# Reading side-chain changes in a minibinder for a bacterial cupin

The target is a bacterial oxalate decarboxylase/phosphoglucose isomerase-like protein of the cupin superfamily.

Target sequence: MASTDGSGPGELPTQLFDWGRIKWRVSRRNRPDSAVSVGDVAVFPGKGHARHLHPGSDEVIYVLAGTGEQTVDDGPPFPIAAGDVVHIPRGTPHSTCNTGWNTLQLVVVYGPAGAEEELRGAPDFREVPAGTGHPVENG

Starting binder sequence: MNFEGMTLEEFKAAKKERVDYLEENYGFDGANYTGSPKEQALVDELYFQVLDLSALIERMEAQQ

None of these binders was made or tested, so every structure and every effect on binding is a computed prediction.

## Y47F + A55E

In the starting binder, our baseline, Tyr47 on helix 2 lies against target His134 and Pro135, while Ala55 meets target Phe44. What happens when they become phenylalanine and glutamate?

Prediction: The variant is predicted to bind far worse and has no reliable pose, so the baseline stays. The lost hydroxyl, a new charge beside an aromatic ring, or both could be responsible.

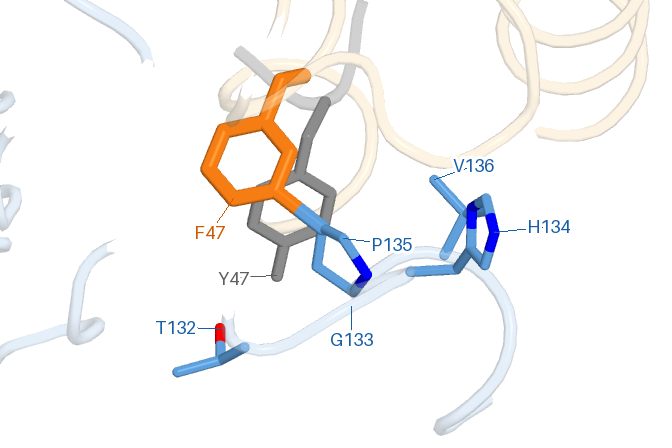
Y47F beside target His134 and Pro135, with the old side chain gray, the new one orange and target residues blue. These views use one predicted model apiece and draw its polar contacts as dashes; only those that persist from model to model count as bonds in the text.

## F3I + G30T

Two binder loop residues graze the target, Phe3 at target Trp101 and Gly30 at target His134. How do the branched side chains of isoleucine and threonine fare here?

Prediction: The pair underperforms the baseline in silico, and its placement is uncertain. Isoleucine removes an aromatic ring and threonine restricts a flexible backbone, but their effects cannot be separated.

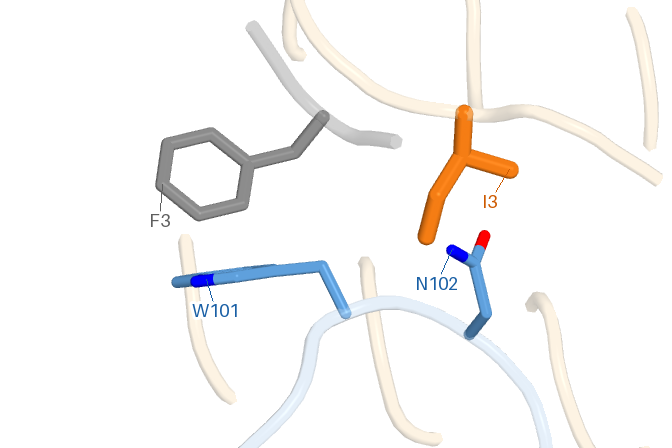
F3I near target Trp101 and Asn102, overlaid on the baseline pose.

## Y47V

Binder Tyr47 rests its ring against target His134 and Pro135. What does valine do in its place?

Prediction: Predicted affinity decreases, and no clear pose emerges. Valine is probably too short to cover the same surface, and it is also less suited to a helix.

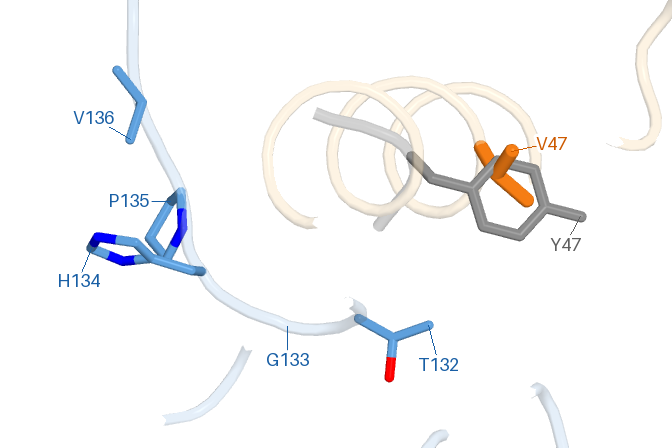
Y47V with the target stretch from Thr132 to Val136.

## E58R + M60L

Near the end of binder helix 2, Glu58 forms a salt bridge with target Lys47, and Met60 leans on target Trp101. What follows from making them arginine and leucine?

Prediction: This variant is far inferior by the score and cannot be placed with confidence. A positive charge facing target Lys47 is a plausible cause, though losing the flexible methionine may also matter.

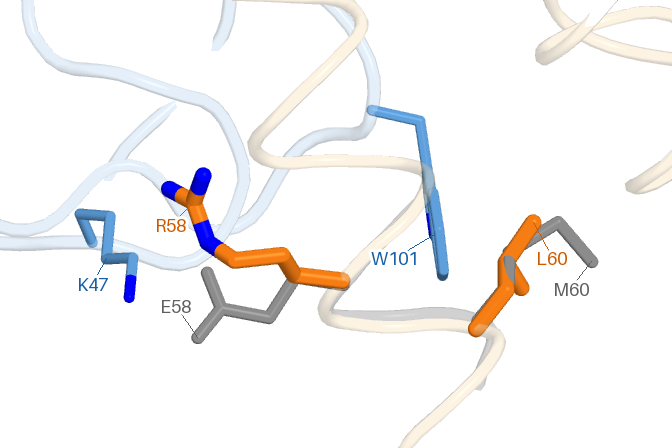
E58R + M60L with target Lys47 and Trp101, overlaid on the baseline pose.

## R59M + Q63E

On helix 2, binder Arg59 contacts target Gly46 and Trp101 and hydrogen-bonds to the backbone of target Gly100. Binder Gln63 only brushes that tryptophan. How do methionine and glutamate compare?

Prediction: Together they are predicted to impair binding. The pose is unresolved, but methionine cannot donate arginine's hydrogen bond, which may be part of the cost.

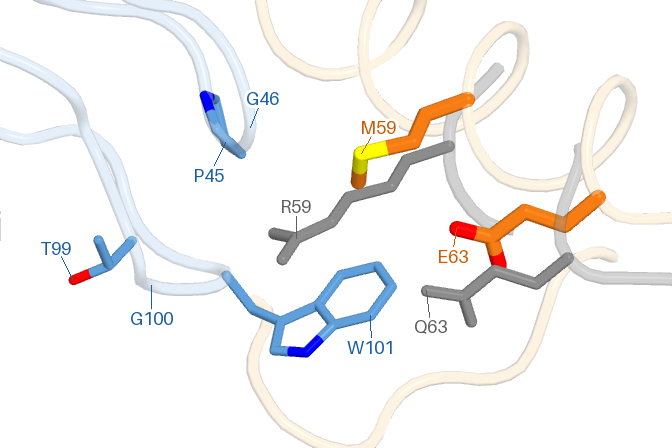
R59M + Q63E near target Gly46, Gly100 and Trp101.

## M1K + L56F

The binder's N-terminal Met1 lightly touches target Asn102, and its Leu56, on helix 2, sits against target Pro45 and Trp101. What if the first becomes lysine and the second phenylalanine?

Prediction: Predicted affinity decreases sharply, with no dependable pose. Phenylalanine may be too bulky for the leucine's space, although the lysine's share is unknown.

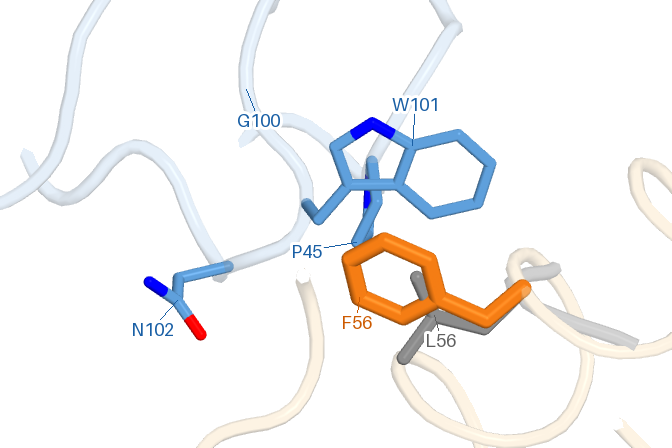
L56F near target Pro45 and Trp101, superimposed on the baseline pose.

## N2M + E58V

Binder loop residue Asn2 skims target Asn102, while binder Glu58 pairs with target Lys47. Where does replacing both with nonpolar residues, methionine and valine, lead?

Prediction: The variant underperforms by a wide margin in silico, and its position on the target is unclear. Valine cannot form the salt bridge, which plausibly contributes.

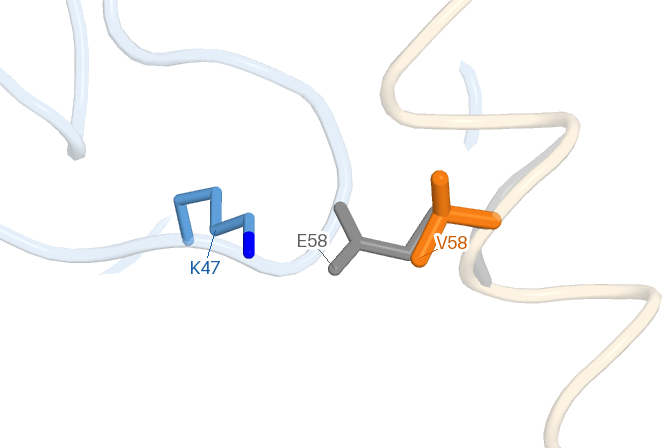
E58V and target Lys47, shown in the baseline pose.

## F3D

Phe3, in the binder's N-terminal loop, makes glancing contact with target Trp101. What is the effect of a small, charged aspartate?

Prediction: It is predicted to bind worse, without a settled pose. A carboxylate is probably a poorer neighbour for the tryptophan ring than phenylalanine is.

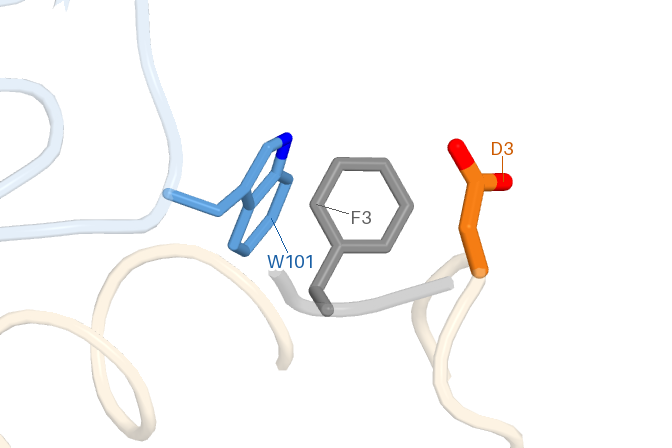
F3D beside target Trp101, overlaid on the baseline pose.

## Y47F

Return to binder Tyr47, against target His134 and Pro135. With Ala55 left alone, what does removing just the hydroxyl do?

Prediction: The change is predicted to impair binding, and the pose is uncertain. The hydroxyl seems to matter, although the baseline contacts do not show why. The larger loss with Y47F + A55E suggests that the glutamate adds a cost of its own.

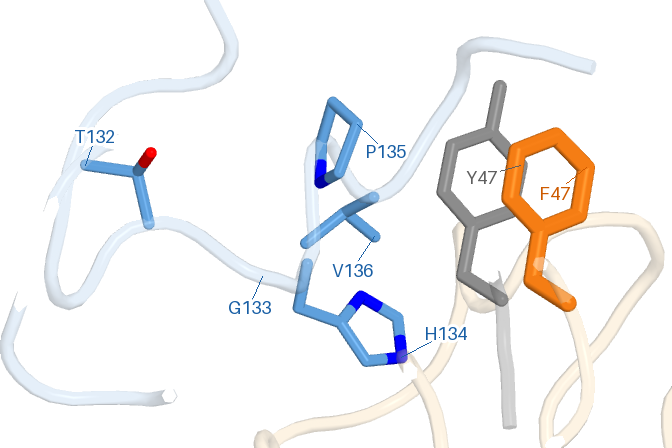
Y47F alongside target residues Thr132 through Val136.

## A31I

Binder Ala31 lies in a loop and has no consistent contact with the target. Does a larger isoleucine make a difference?

Prediction: The variant is inferior by the score and lacks a reliable pose. Target contacts do not explain this result.

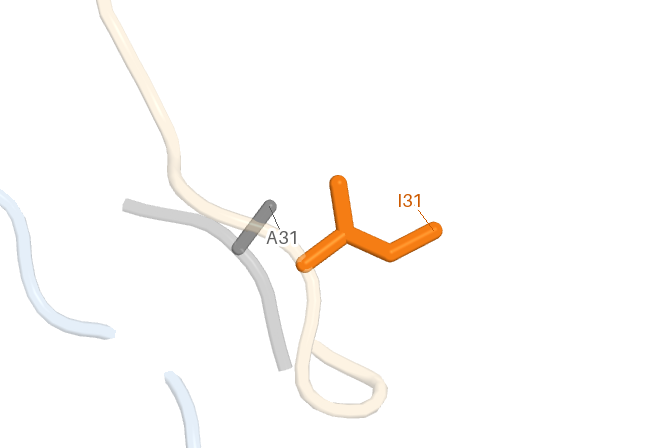
A31I in the baseline pose, with no target residue near enough to draw.

## F3E + R59F

Binder Phe3 brushes target Trp101, while binder Arg59 lies against target Gly46 and Trp101 and bonds to the target backbone at Gly100. What comes of glutamate at 3 and phenylalanine at 59?

Prediction: Binding is predicted to be much worse, and no trustworthy pose remains. The variant gives up both a ring near the tryptophan and a hydrogen-bond donor, and either loss could count.

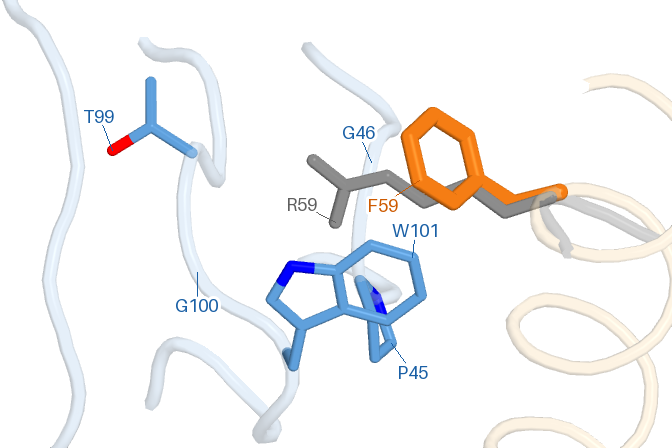
R59F near target Gly46, Gly100 and Trp101, laid over the baseline pose.

## F3H + E58R

Now histidine replaces binder Phe3 at the edge of target Trp101, and arginine replaces binder Glu58, the partner of target Lys47. Which way does this pair go?

Prediction: It underperforms heavily in silico, with its placement in doubt. Every variant lacking Glu58 falls far behind, which points to the salt bridge, though none changes that residue alone.

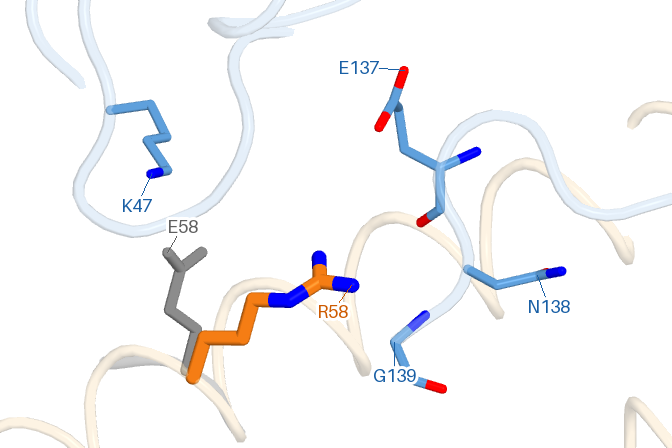
E58R with target Lys47 and Glu137, shown in the baseline pose.

## G30S

Binder Gly30 just reaches target His134 from its loop. How does the design respond to serine, a small polar addition?

Prediction: Predicted affinity decreases, and the pose is unresolved. The faint contact explains little, but the loop may need glycine's backbone freedom, which would also fit the threonine variant.

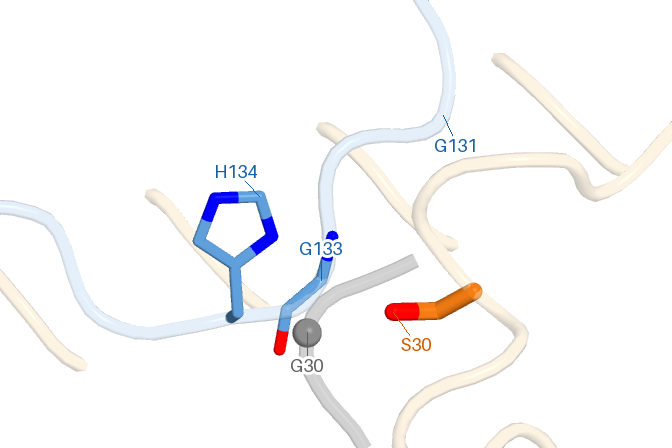
G30S near target Gly131, Gly133 and His134, overlaid on the baseline pose.

## N2M

Binder Asn2 has only a light contact with target Asn102. What does methionine do here when binder Glu58 is retained?

Prediction: The variant is predicted to bind worse, with no firm pose, perhaps because a polar amide better suits the target's asparagine. The loss is smaller than with N2M + E58V, again implicating position 58.

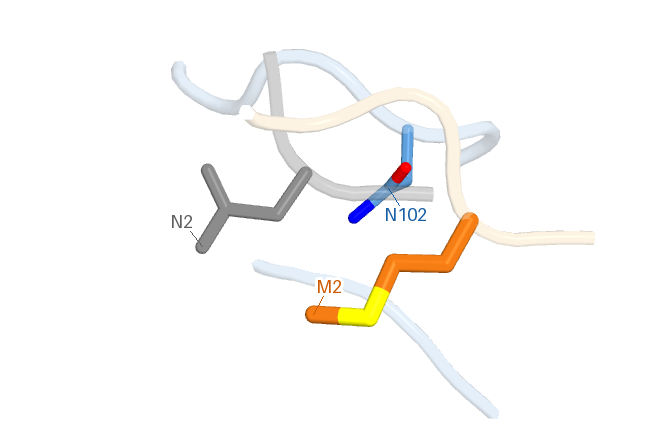
N2M beside target Asn102, superimposed on the baseline pose.

## R59G

Binder Arg59 reaches target Gly46, Trp101 and the backbone of Gly100. What happens with glycine at this position?

Prediction: This variant is inferior by the score and cannot be placed reliably, so the starting design is still the baseline. Glycine probably forfeits the side-chain contacts and may loosen the helix.

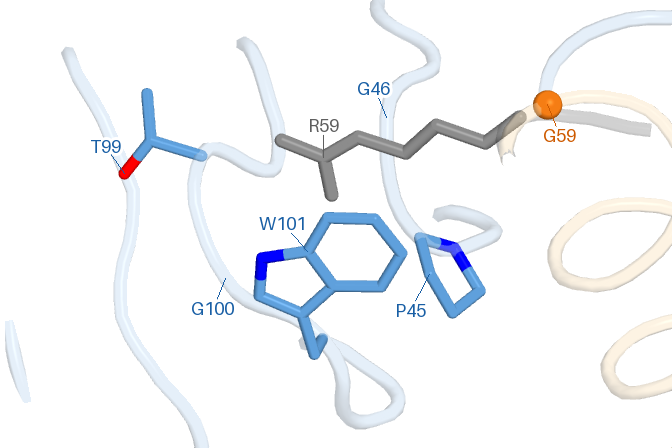
R59G with target Gly46, Gly100 and Trp101.

## F48L

In the middle of helix 2, binder Phe48 presses against target Thr14, Arg21 and Lys23. What happens with the smaller, still hydrophobic leucine?

Prediction: The variant is predicted to bind far better and becomes the baseline. Leu48 keeps target Arg21 and exchanges the other partners for target Ala42, Phe44 and Thr103. Leucine may fit this more hydrophobic patch in a way the rigid ring cannot, letting the helix settle differently.

Contacts elsewhere shift as well. Binder Glu4 now meets target Trp101, binder Val50 meets target Val136, and binder Leu51 reaches target His134. The gain comes even though binder Gln40 leaves target Gly131 and binder Asp52 loses its salt bridge with target Arg21.

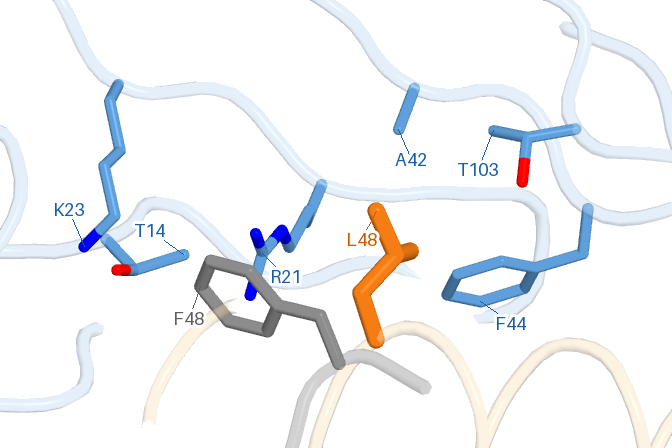
F48L among target Thr14, Arg21, Lys23, Ala42, Phe44 and Thr103.

## F3Y + F11Y

In the baseline carrying F48L, binder Phe3 makes a backbone hydrogen bond to target Asn102, and binder Phe11, on helix 1, rests on target Trp101. What does adding a hydroxyl to each ring do?

Prediction: Predicted affinity increases, and both changes join the baseline. Tyr3 keeps the hydrogen bond and lies against target Trp101 and Asn102, while Tyr11 now only grazes the tryptophan. Binder Arg59 gains a hydrogen bond to the backbone of target Thr99, and binder Leu48 loses touch with target Thr103.

Tyrosine, aromatic with a polar tip, may suit a target loop offering both tryptophan and asparagine. Neither change is tried alone, so the credit belongs to the pair.

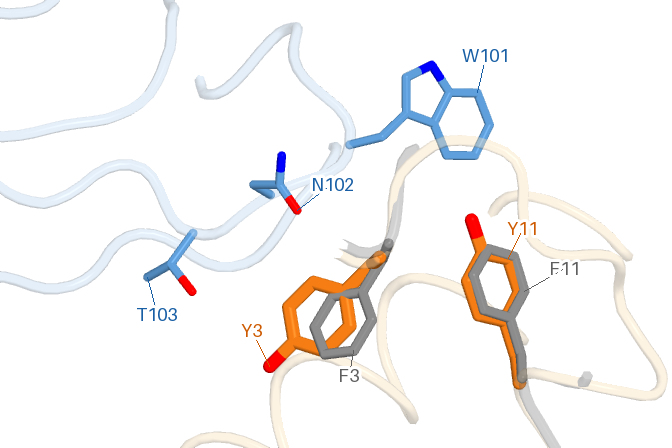
F3Y + F11Y near target Trp101, Asn102 and Thr103.

## R59W

Binder Arg59 now hydrogen-bonds to the target backbone at Thr99 and Gly100 while touching target Gly46 and Trp101. How does tryptophan, with its broad ring, compare?

Prediction: It greatly underperforms the baseline in silico, has no convincing pose and is not kept. A rigid indole probably cannot reach the backbone as arginine's long side chain does.

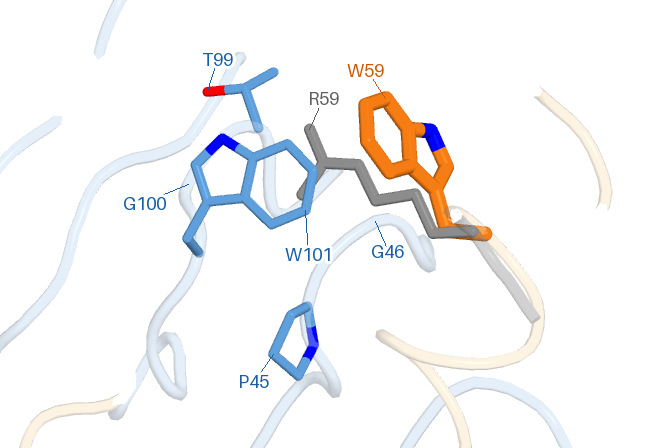
R59W near target Thr99, Gly100 and Trp101, overlaid on the baseline pose.

## L51F + R59K

On helix 2, binder Leu51 contacts target Phe44 and His134, and binder Arg59 engages target Gly46 and the Thr99 to Trp101 loop. What if phenylalanine and lysine replace them, preserving hydrophobicity and charge?

Prediction: The pair is predicted to impair binding severely, the pose is uncertain, and the baseline stands. The ring may crowd its neighbours, or lysine may miss arginine's hydrogen bonds.

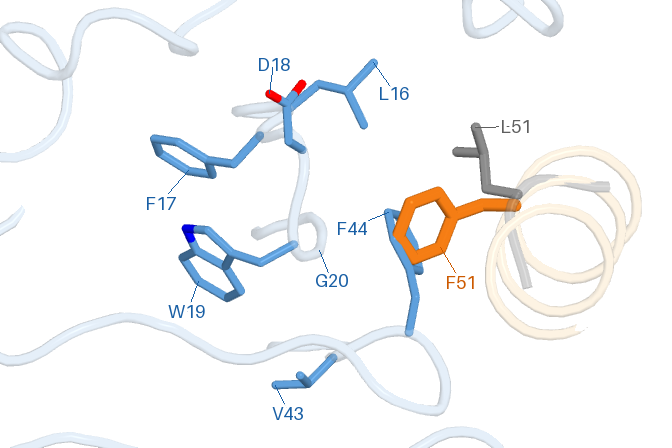
L51F near target Leu16, Trp19, Val43 and Phe44.

## What this target wants from a binder

The best design carries F3Y + F11Y + F48L. It is predicted to bind far better than the start, and its interface is modelled with confidence.

Final binder sequence: MNYEGMTLEEYKAAKKERVDYLEENYGFDGANYTGSPKEQALVDELYLQVLDLSALIERMEAQQ

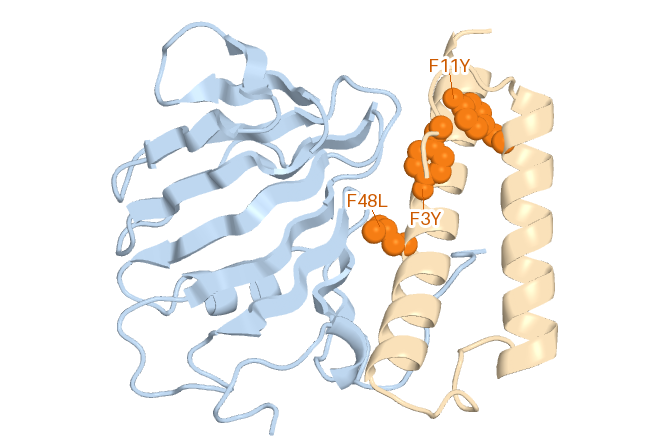
The final complex, with the target pale blue, the binder pale orange and side chains that differ from the start as orange spheres.

Binder helix 2 carries most of the interface. At its centre, the predictions favor leucine over phenylalanine at position 48, against target Arg21, Ala42 and Phe44. They favor tyrosine over phenylalanine or valine at 47, along target Gly133, His134 and Val136. Binder Leu51 and Leu56 add hydrophobic packing, and variants with phenylalanine at either fare much worse, though each carries a second change.

Polar contacts flank this centre. The predictions favor glutamate at binder position 58, opposite target Lys47, and arginine at 59, bonded to the target backbone at Thr99 and Gly100. Binder Asp44 forms salt bridges with target Arg21 and Lys23, and binder Asp52 hydrogen-bonds to target Thr103, but neither position is varied.

Beside target Trp101 and Asn102, the predictions favor the binder's Tyr3 and Tyr11 as a pair, along with its Asn2, which hydrogen-bonds to the target asparagine in the final model. They argue against acidic residues at binder positions 3 and 55, larger side chains at 30 and 31, and giving up Glu58 or Arg59.